A small protein surface that mixes exposed aromatic rings with charged and hydroxyl-bearing side chains poses a chemical problem: a binder must cover the nonpolar parts without stranding polar groups away from water. The target here is a PARP-type domain-containing protein from Lachnospiraceae, possibly a single domain of it, and the binder is a nanobody. Every structure and outcome below is a prediction, with no measured affinity behind it.

Target sequence: MIELTDKKKKSLLEKYKERHGGCAICPGCKEYIRGSDELADVEYIKTKRGTEVFLHRGCFEKVWR

Starting nanobody: QLQLVESGGGLVQAGGSMRLSCAASRNIDDYIMGWHRQAPGKQRELVAKILSRMIHYADSVKGRFTISRDNTKNTVYLQMNSLKVEDTAVYYCAAEDLHTYENYWGQGTQVTVSS

The predicted pose of the binder on its target:
């Protein structure tokens, strides 16, 4: 499985900000995820219904307890 | 709206294996899918969950249980190996909708591990 580059993640984050009027938030830790951040541990998920989720890999255990 | 139906439970001897299945009534790509269990007299607890390539297990089942999914069949599996008497519980398939944050639960399937 090919992992997205940091450059691509930054582009997706900027488009997200434009569409939603605010920065993406990790649903696990509740912190902002910004294009200026270190993004190596950030997962991006786009669902078939078009929902976009940015999430730190280590935060998945905190989501939906 | 999402319906979840568990199958595969039953009686198994300690040290044995069992595979649970959860059939969903629609595509599951938009959901965090998981398994919870409730033993008699205990609170329901998370066993395993999966979203995309991310998987999390409760400490008590790590290395023994494997969650997987087949999105073409809208089905989630729980492979349970090296079963212990303390794994005895009703196992529930559960889902959280990433759009609405609504939770959906199956009716449960009994797993009984005998010594």
């Amino acid at each position: 499985m090919i992992e997205l580059t940091d450059k691509k993640k930054k582009s997706l984050l900027e488009k997200y900000k434009e569409r939603h009027g605010g920065c993406a938030i990790c649903p696990g830790c509740k912190e902002y995820i910004r294009g200026s951040d270190e993004l190596a541990d950030v997962e991006y998920i786009k669902t078939k219904r078009g929902t976009e989720v940015f999430l730190h890999r280590g935060c998945f255990e905190k989501v939906w307890r | 709206q999402l319906q979840l139906v568990e199958s595969g439970g039953g009686l198994v001897q300690a040290g044995g294996s069992m595979r649970l299945s959860c059939a969903a009534s629609r595509n599951i790509d938009d959901y965090i899918m998981g398994w919870h269990r409730q033993a008699p007299g205990k609170q329901r607890e998370l066993v395993a969950k999966i979203l995309s390539r991310m998987i999390h297990y409760a400490d008590s089942v790590k290395g023994r249980f494997t969650i997987s999914r087949d999105n073409t069949k809208n089905t989630v599996y729980l492979q349970m190996n090296s079963l212990k008497v303390e794994d005895t519980a009703v196992y529930y398939c559960a889902a959280e909708d990433l759009h609405t944050y609504e939770n959906y639960w199956g009716q449960g399937t009994q797993v009984t591990v005998s010594s």

Residues are numbered sequentially along each chain, without an antibody numbering scheme. Each trial is compared with the parent, the best design up to that point.

Problem: What does D30E, which lengthens an acidic side chain in CDR1, do to the starting design?

Solution: Predicted binding is about the same, and the parent stays. The binder's Asp30 hydrogen-bonds to the target's Thr47 and Lys48 backbone and forms a salt bridge with Arg49. Glu30 keeps the backbone bond and rests against Thr47 and Lys48, but gives up the other polar links. A new salt bridge from binder Arg53 to target Glu3 may compensate.

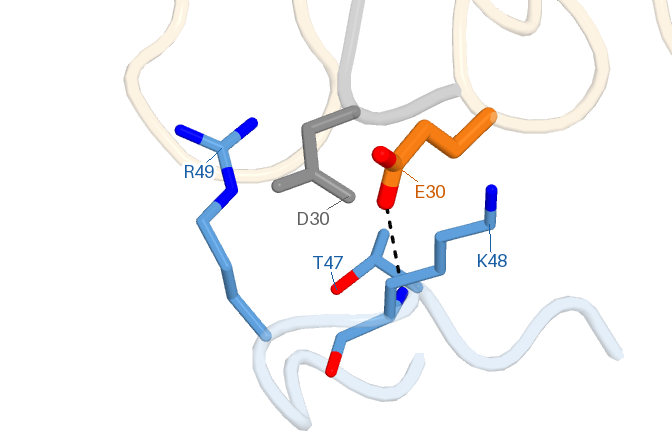
D30E beside Thr47, Lys48 and Arg49, with the old side chain gray, the new one orange and target residues blue. Throughout, dashed lines are the polar contacts of just the one model drawn; the text goes by what most predictions agree on, which may be fewer bonds.

Problem: How does L51S, a small polar replacement in CDR2, fare?

Solution: It scores below the parent and is dropped. The binder's Leu51 lies against the target's Phe60, whereas the serine variant cannot be placed reliably. Lost nonpolar cover for the ring is a plausible cause.

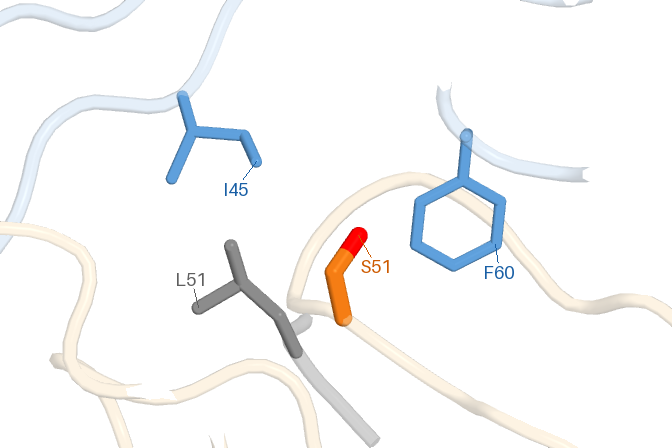
L51S with the target's Ile45 and Phe60.

Problem: Does trimming a carbon from CDR2 with I50V matter?

Solution: The prediction hardly moves, so the parent stands. Isoleucine and valine both only graze the target's Phe60, leaving little contact to change.

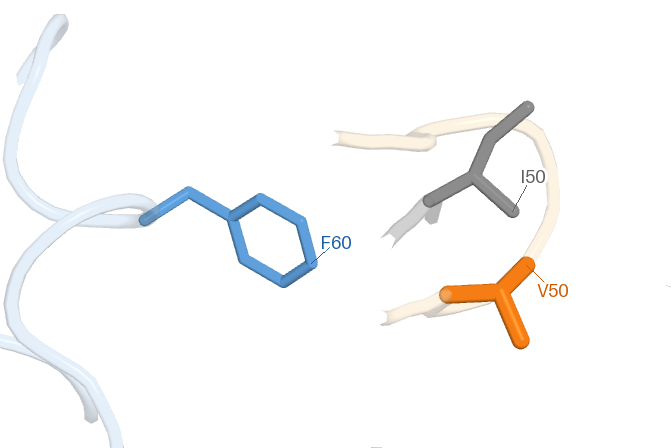
I50V near the target's Phe60.

Problem: What follows from the paired CDR3 substitutions A94I/H99Q?

Solution: The pair scores level with the parent and is not kept. Binder residue 94 touches the target's Trp64 as either alanine or isoleucine. Gln99 stays against target Arg49 and hydrogen-bonds to it, but lacks His99's bond to Thr51. Elsewhere, binder Asn103 loses its bond to Trp64 while Arg53 pairs with target Glu3. The effects may be small or may cancel.

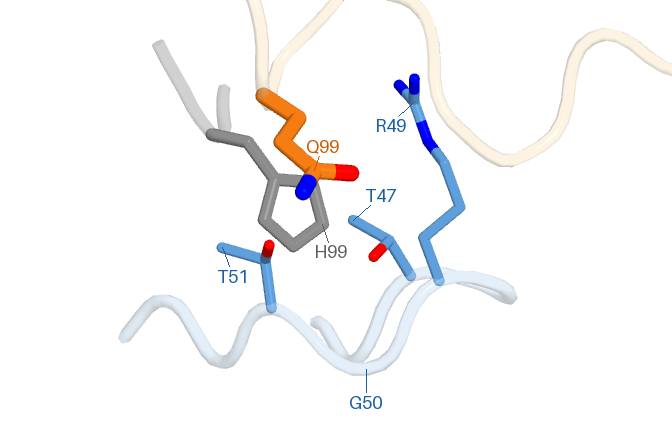
H99Q among the target's Thr47, Arg49, Gly50 and Thr51.

Problem: What happens when I50F puts an aromatic ring into CDR2?

Solution: Predicted binding is stronger, and this variant becomes the parent. The contacts do not explain why, since Phe50 skims the target's Phe60 just as isoleucine does. The bridge from binder Arg53 to target Glu3 appears, but it also appears in earlier trials that bring no gain.

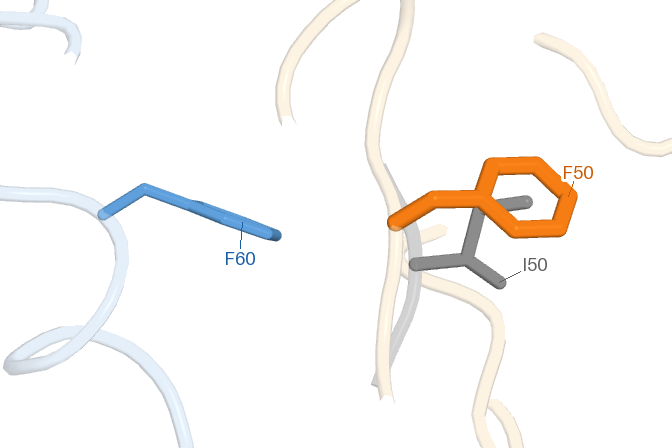
I50F near the target's Phe60.

Problem: How does exchanging a charge for a ring in CDR2, with K49F, turn out?

Solution: There is no clear predicted change, and Lys49 stays. This binder lysine hydrogen-bonds to the target backbone at Phe60, Glu61, Val63 and Trp64, around the end of a helix. Phenylalanine instead presses against Phe60, Val63 and Trp64, and the binder shifts, rearranging its CDR1 contacts. Nonpolar contact in the new pose may offset the lost bonds.

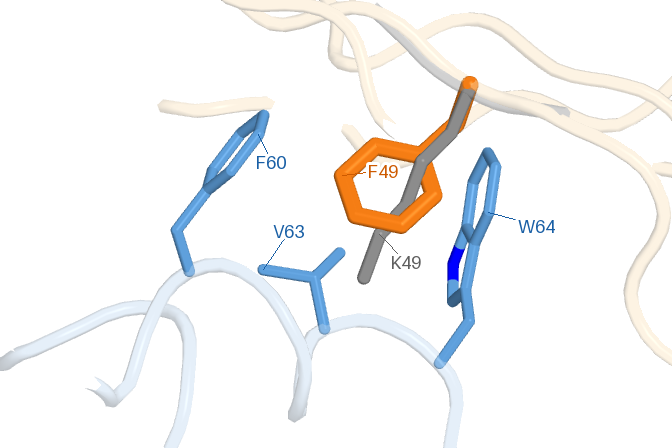
K49F with the target's Phe60, Val63 and Trp64, the old binder laid onto the new pose.

Problem: What is the effect of M54E, which adds an acid to CDR2?

Solution: It roughly ties with the parent and is set aside. The binder's Met54 touches the target's Glu43, Leu55, Arg57 and Phe60. Glu54 contacts Ile45 and Phe60 but lies near the like charge of Glu43. The pose shifts again, which may help accommodate the repulsion.

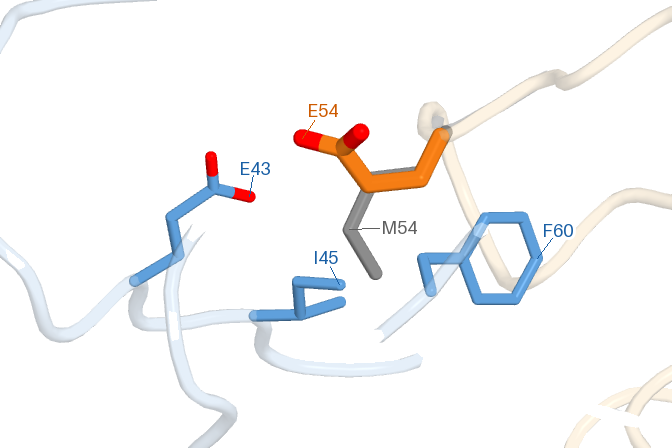
M54E with the target's Glu43, Ile45 and Phe60, the old binder laid onto the new pose.

Problem: And what of an acid in CDR1, through I32D?

Solution: The predicted loss is large, so Ile32 remains. In the parent it sits against the target's Phe60 and Trp64, while the aspartate variant has no dependable bound arrangement. A carboxylate would probably pay heavily for shedding water beside these rings.

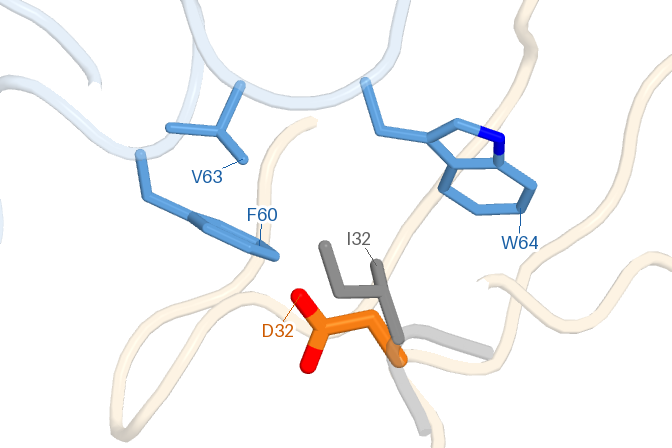
I32D with the target's Phe60, Val63 and Trp64, the variant laid onto the parent's pose.

Problem: How does S52R/E96W, spanning CDR2 and CDR3, compare with the parent?

Solution: It scores above the parent, and both substitutions are carried forward. The binder's Ser52 hydrogen-bonds to target Glu43, whereas Arg52 only brushes Ile45, Lys46 and Thr47. Trp96 extends Glu96's contact with target Trp64 to Val63, and binder Asn27 gains a hydrogen bond to target Lys48. Replacing an acid beside a nonpolar patch may contribute, but neither substitution can take the credit alone.

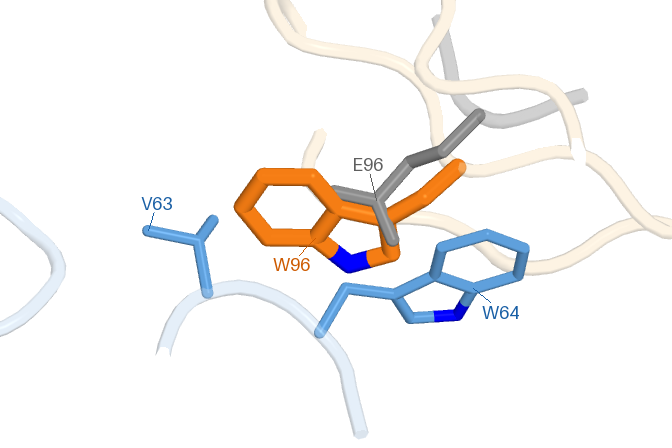
E96W beside the target's Val63 and Trp64.

Problem: What does W96E/N103D, which places two acids in CDR3, do?

Solution: The pair is expected to hurt and is discarded. Glu96 hydrogen-bonds to the target's Trp64 but loses Trp96's contact with Val63, while Asp103 bonds to Trp64 as Asn103 does. Reduced cover or added charge near this patch could be responsible, and the trial does not separate them.

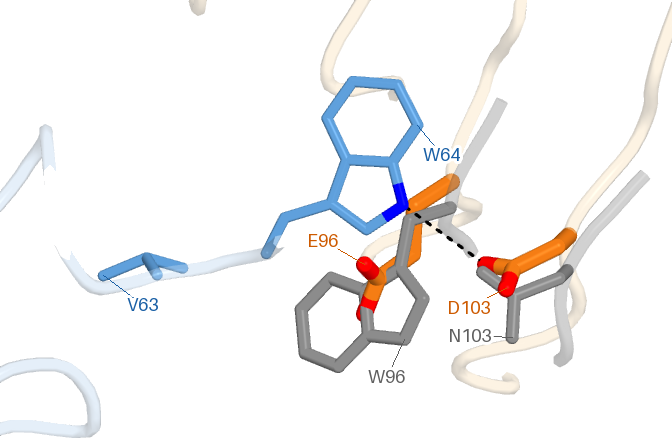
W96E/N103D with the target's Val63 and Trp64.

Problem: What happens if F50I restores the original CDR2 residue in the present parent?

Solution: Predicted binding is essentially unchanged, and Phe50 is retained. Either residue makes only glancing contact with the target's Phe60. The earlier advantage of phenylalanine may therefore depend on the surrounding sequence.

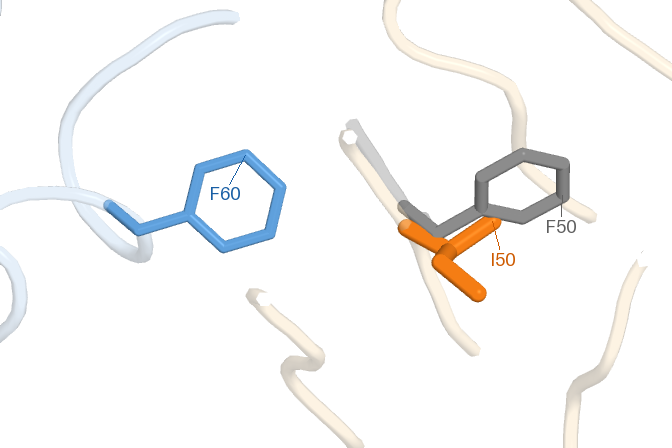
F50I near the target's Phe60.

Problem: How does the design respond to H99D in CDR3?

Solution: The result is a large predicted gain and a new parent. The binder's His99 leans on target Arg49 and hydrogen-bonds to Thr51. Asp99 does both and also contacts and hydrogen-bonds to Thr47, although binder Asp97 loses its salt bridge with Arg49. A compact carboxylate probably suits these threonine hydroxyls and the positive charge of the adjoining loop.

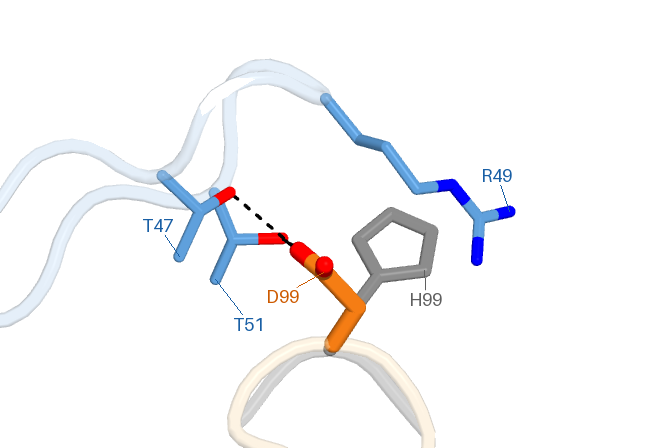
H99D among the target's Thr47, Arg49 and Thr51.

Problem: What comes of D30Y, an aromatic substitution in CDR1?

Solution: Predicted binding is much weaker, and Asp30 stays. Tyr30 lies against the target's Thr47 and Lys48 but lacks aspartate's hydrogen bond to the Lys48 backbone, and binder Asn27 loses its bond to Lys48 too. Since glutamate keeps the backbone bond and is tolerated, this loop seems to favor an acidic acceptor.

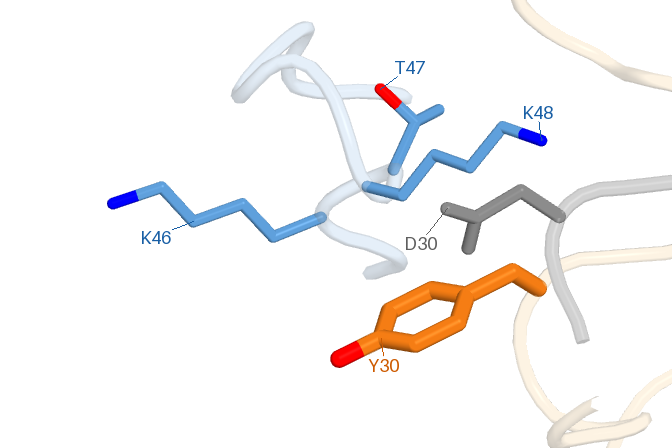
D30Y beside the target's Lys46, Thr47 and Lys48.

Problem: Does W96R, which brings a positive charge into CDR3, change the prediction?

Solution: It scores about even with the parent, which keeps Trp96. Arg96 still lies on the target's Trp64 but no longer on Val63. Neither tryptophan nor its Val63 contact appears essential, so a long side chain without negative charge may be enough.

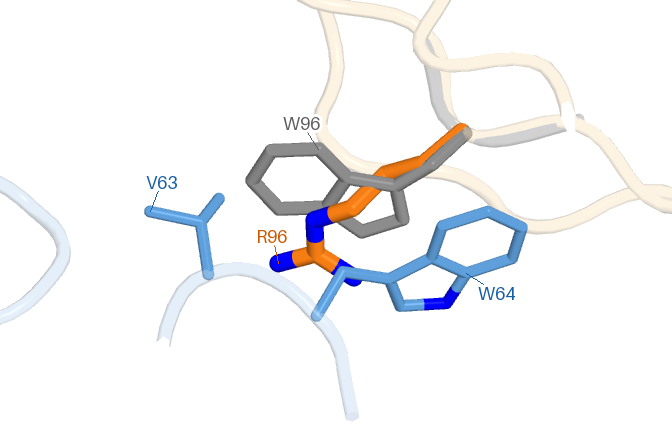
W96R beside the target's Val63 and Trp64.

Problem: What does the more flexible side chain of I55M do in CDR2?

Solution: It is expected neither to help nor to hurt, and is not adopted. Both residues sit at the fringe of the interface, scarcely reaching the target's Phe60.

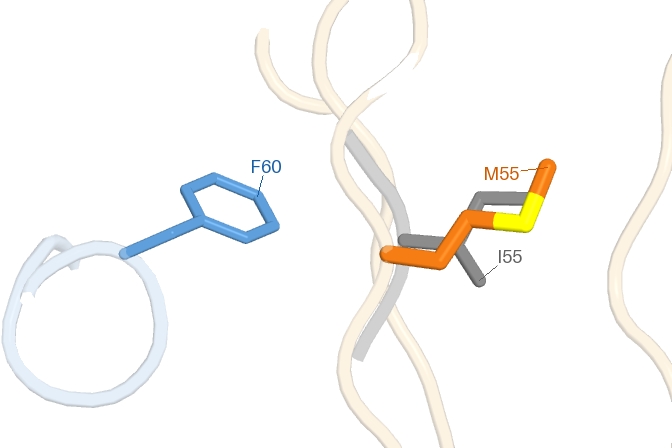
I55M near the target's Phe60.

Problem: How do the CDR1 substitutions N27S/D30Y behave together?

Solution: They bring a predicted loss, and the parent is kept. Ser27 has no lasting contact to replace Asn27's hydrogen bond to target Lys48, and Tyr30 again lacks the backbone bond. Binder Leu98 also leaves target Thr47. D30Y alone could account for a loss, so the role of N27S is unresolved.

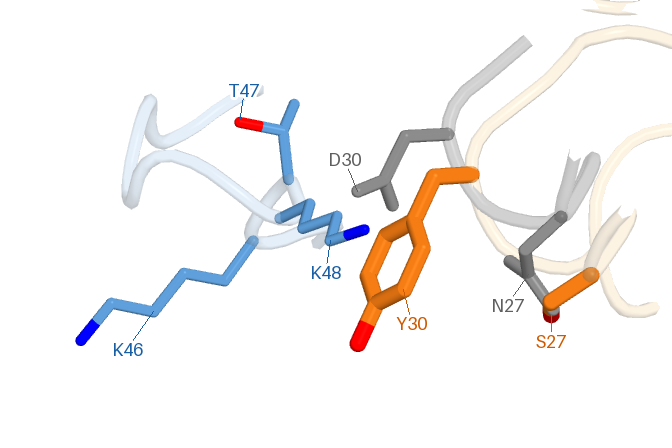
N27S/D30Y with the target's Lys46, Thr47 and Lys48.

Problem: What is the result of enlarging a CDR1 side chain with M33W?

Solution: The variant scores below the parent and is not kept. Methionine and tryptophan both make only marginal contact with the target's Trp64, so the contacts offer no explanation. Crowding within the nanobody is one possibility.

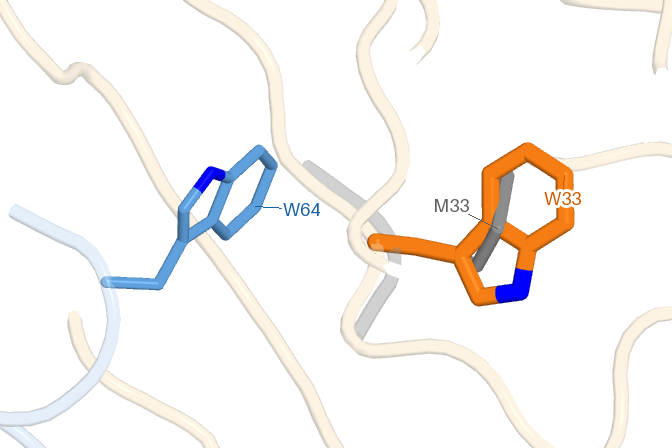
M33W near the target's Trp64.

The best design overall carries I50F/S52R/E96W/H99D. Its predicted binding is far stronger than that of the starting nanobody, and its interface is modelled with confidence.

Final sequence: QLQLVESGGGLVQAGGSMRLSCAASRNIDDYIMGWHRQAPGKQRELVAKFLRRMIHYADSVKGRFTISRDNTKNTVYLQMNSLKVEDTAVYYCAAWDLDTYENYWGQGTQVTVSS

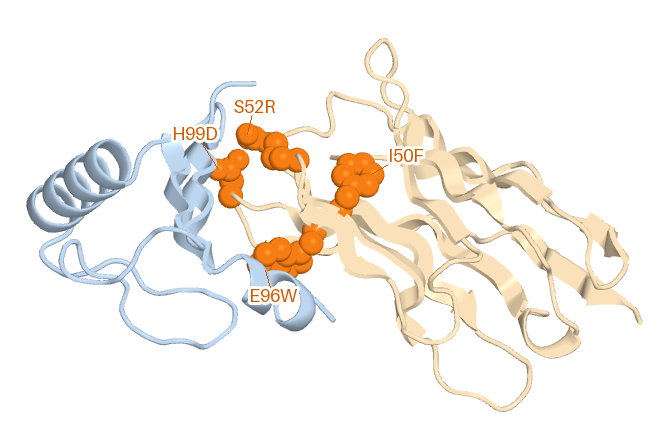
The final complex, with the target pale blue, the binder pale orange and side chains that differ from the start as orange spheres.

The predictions favor a binder that treats two parts of this target differently. The patch formed by the target's Phe60, Val63 and Trp64 calls for nonpolar cover, notably from the binder's Ile32 and Leu51. Binder position 96 accepts tryptophan or arginine, and position 49 accepts either lysine bonding to the backbone or phenylalanine lying on the patch. The gain from Arg52 and Trp96 is established only for the pair, and that from Phe50 is unexplained and fades in a later parent.

The target's polar stretch from Thr47 to Thr51 favors acidic hydrogen-bond acceptors: aspartate at binder position 99, the clearest single predicted gain, and aspartate or glutamate at position 30. The predictions argue against aspartate at 32, serine at 51, tyrosine at 30, tryptophan at 33, and acids at 96 and 103 together.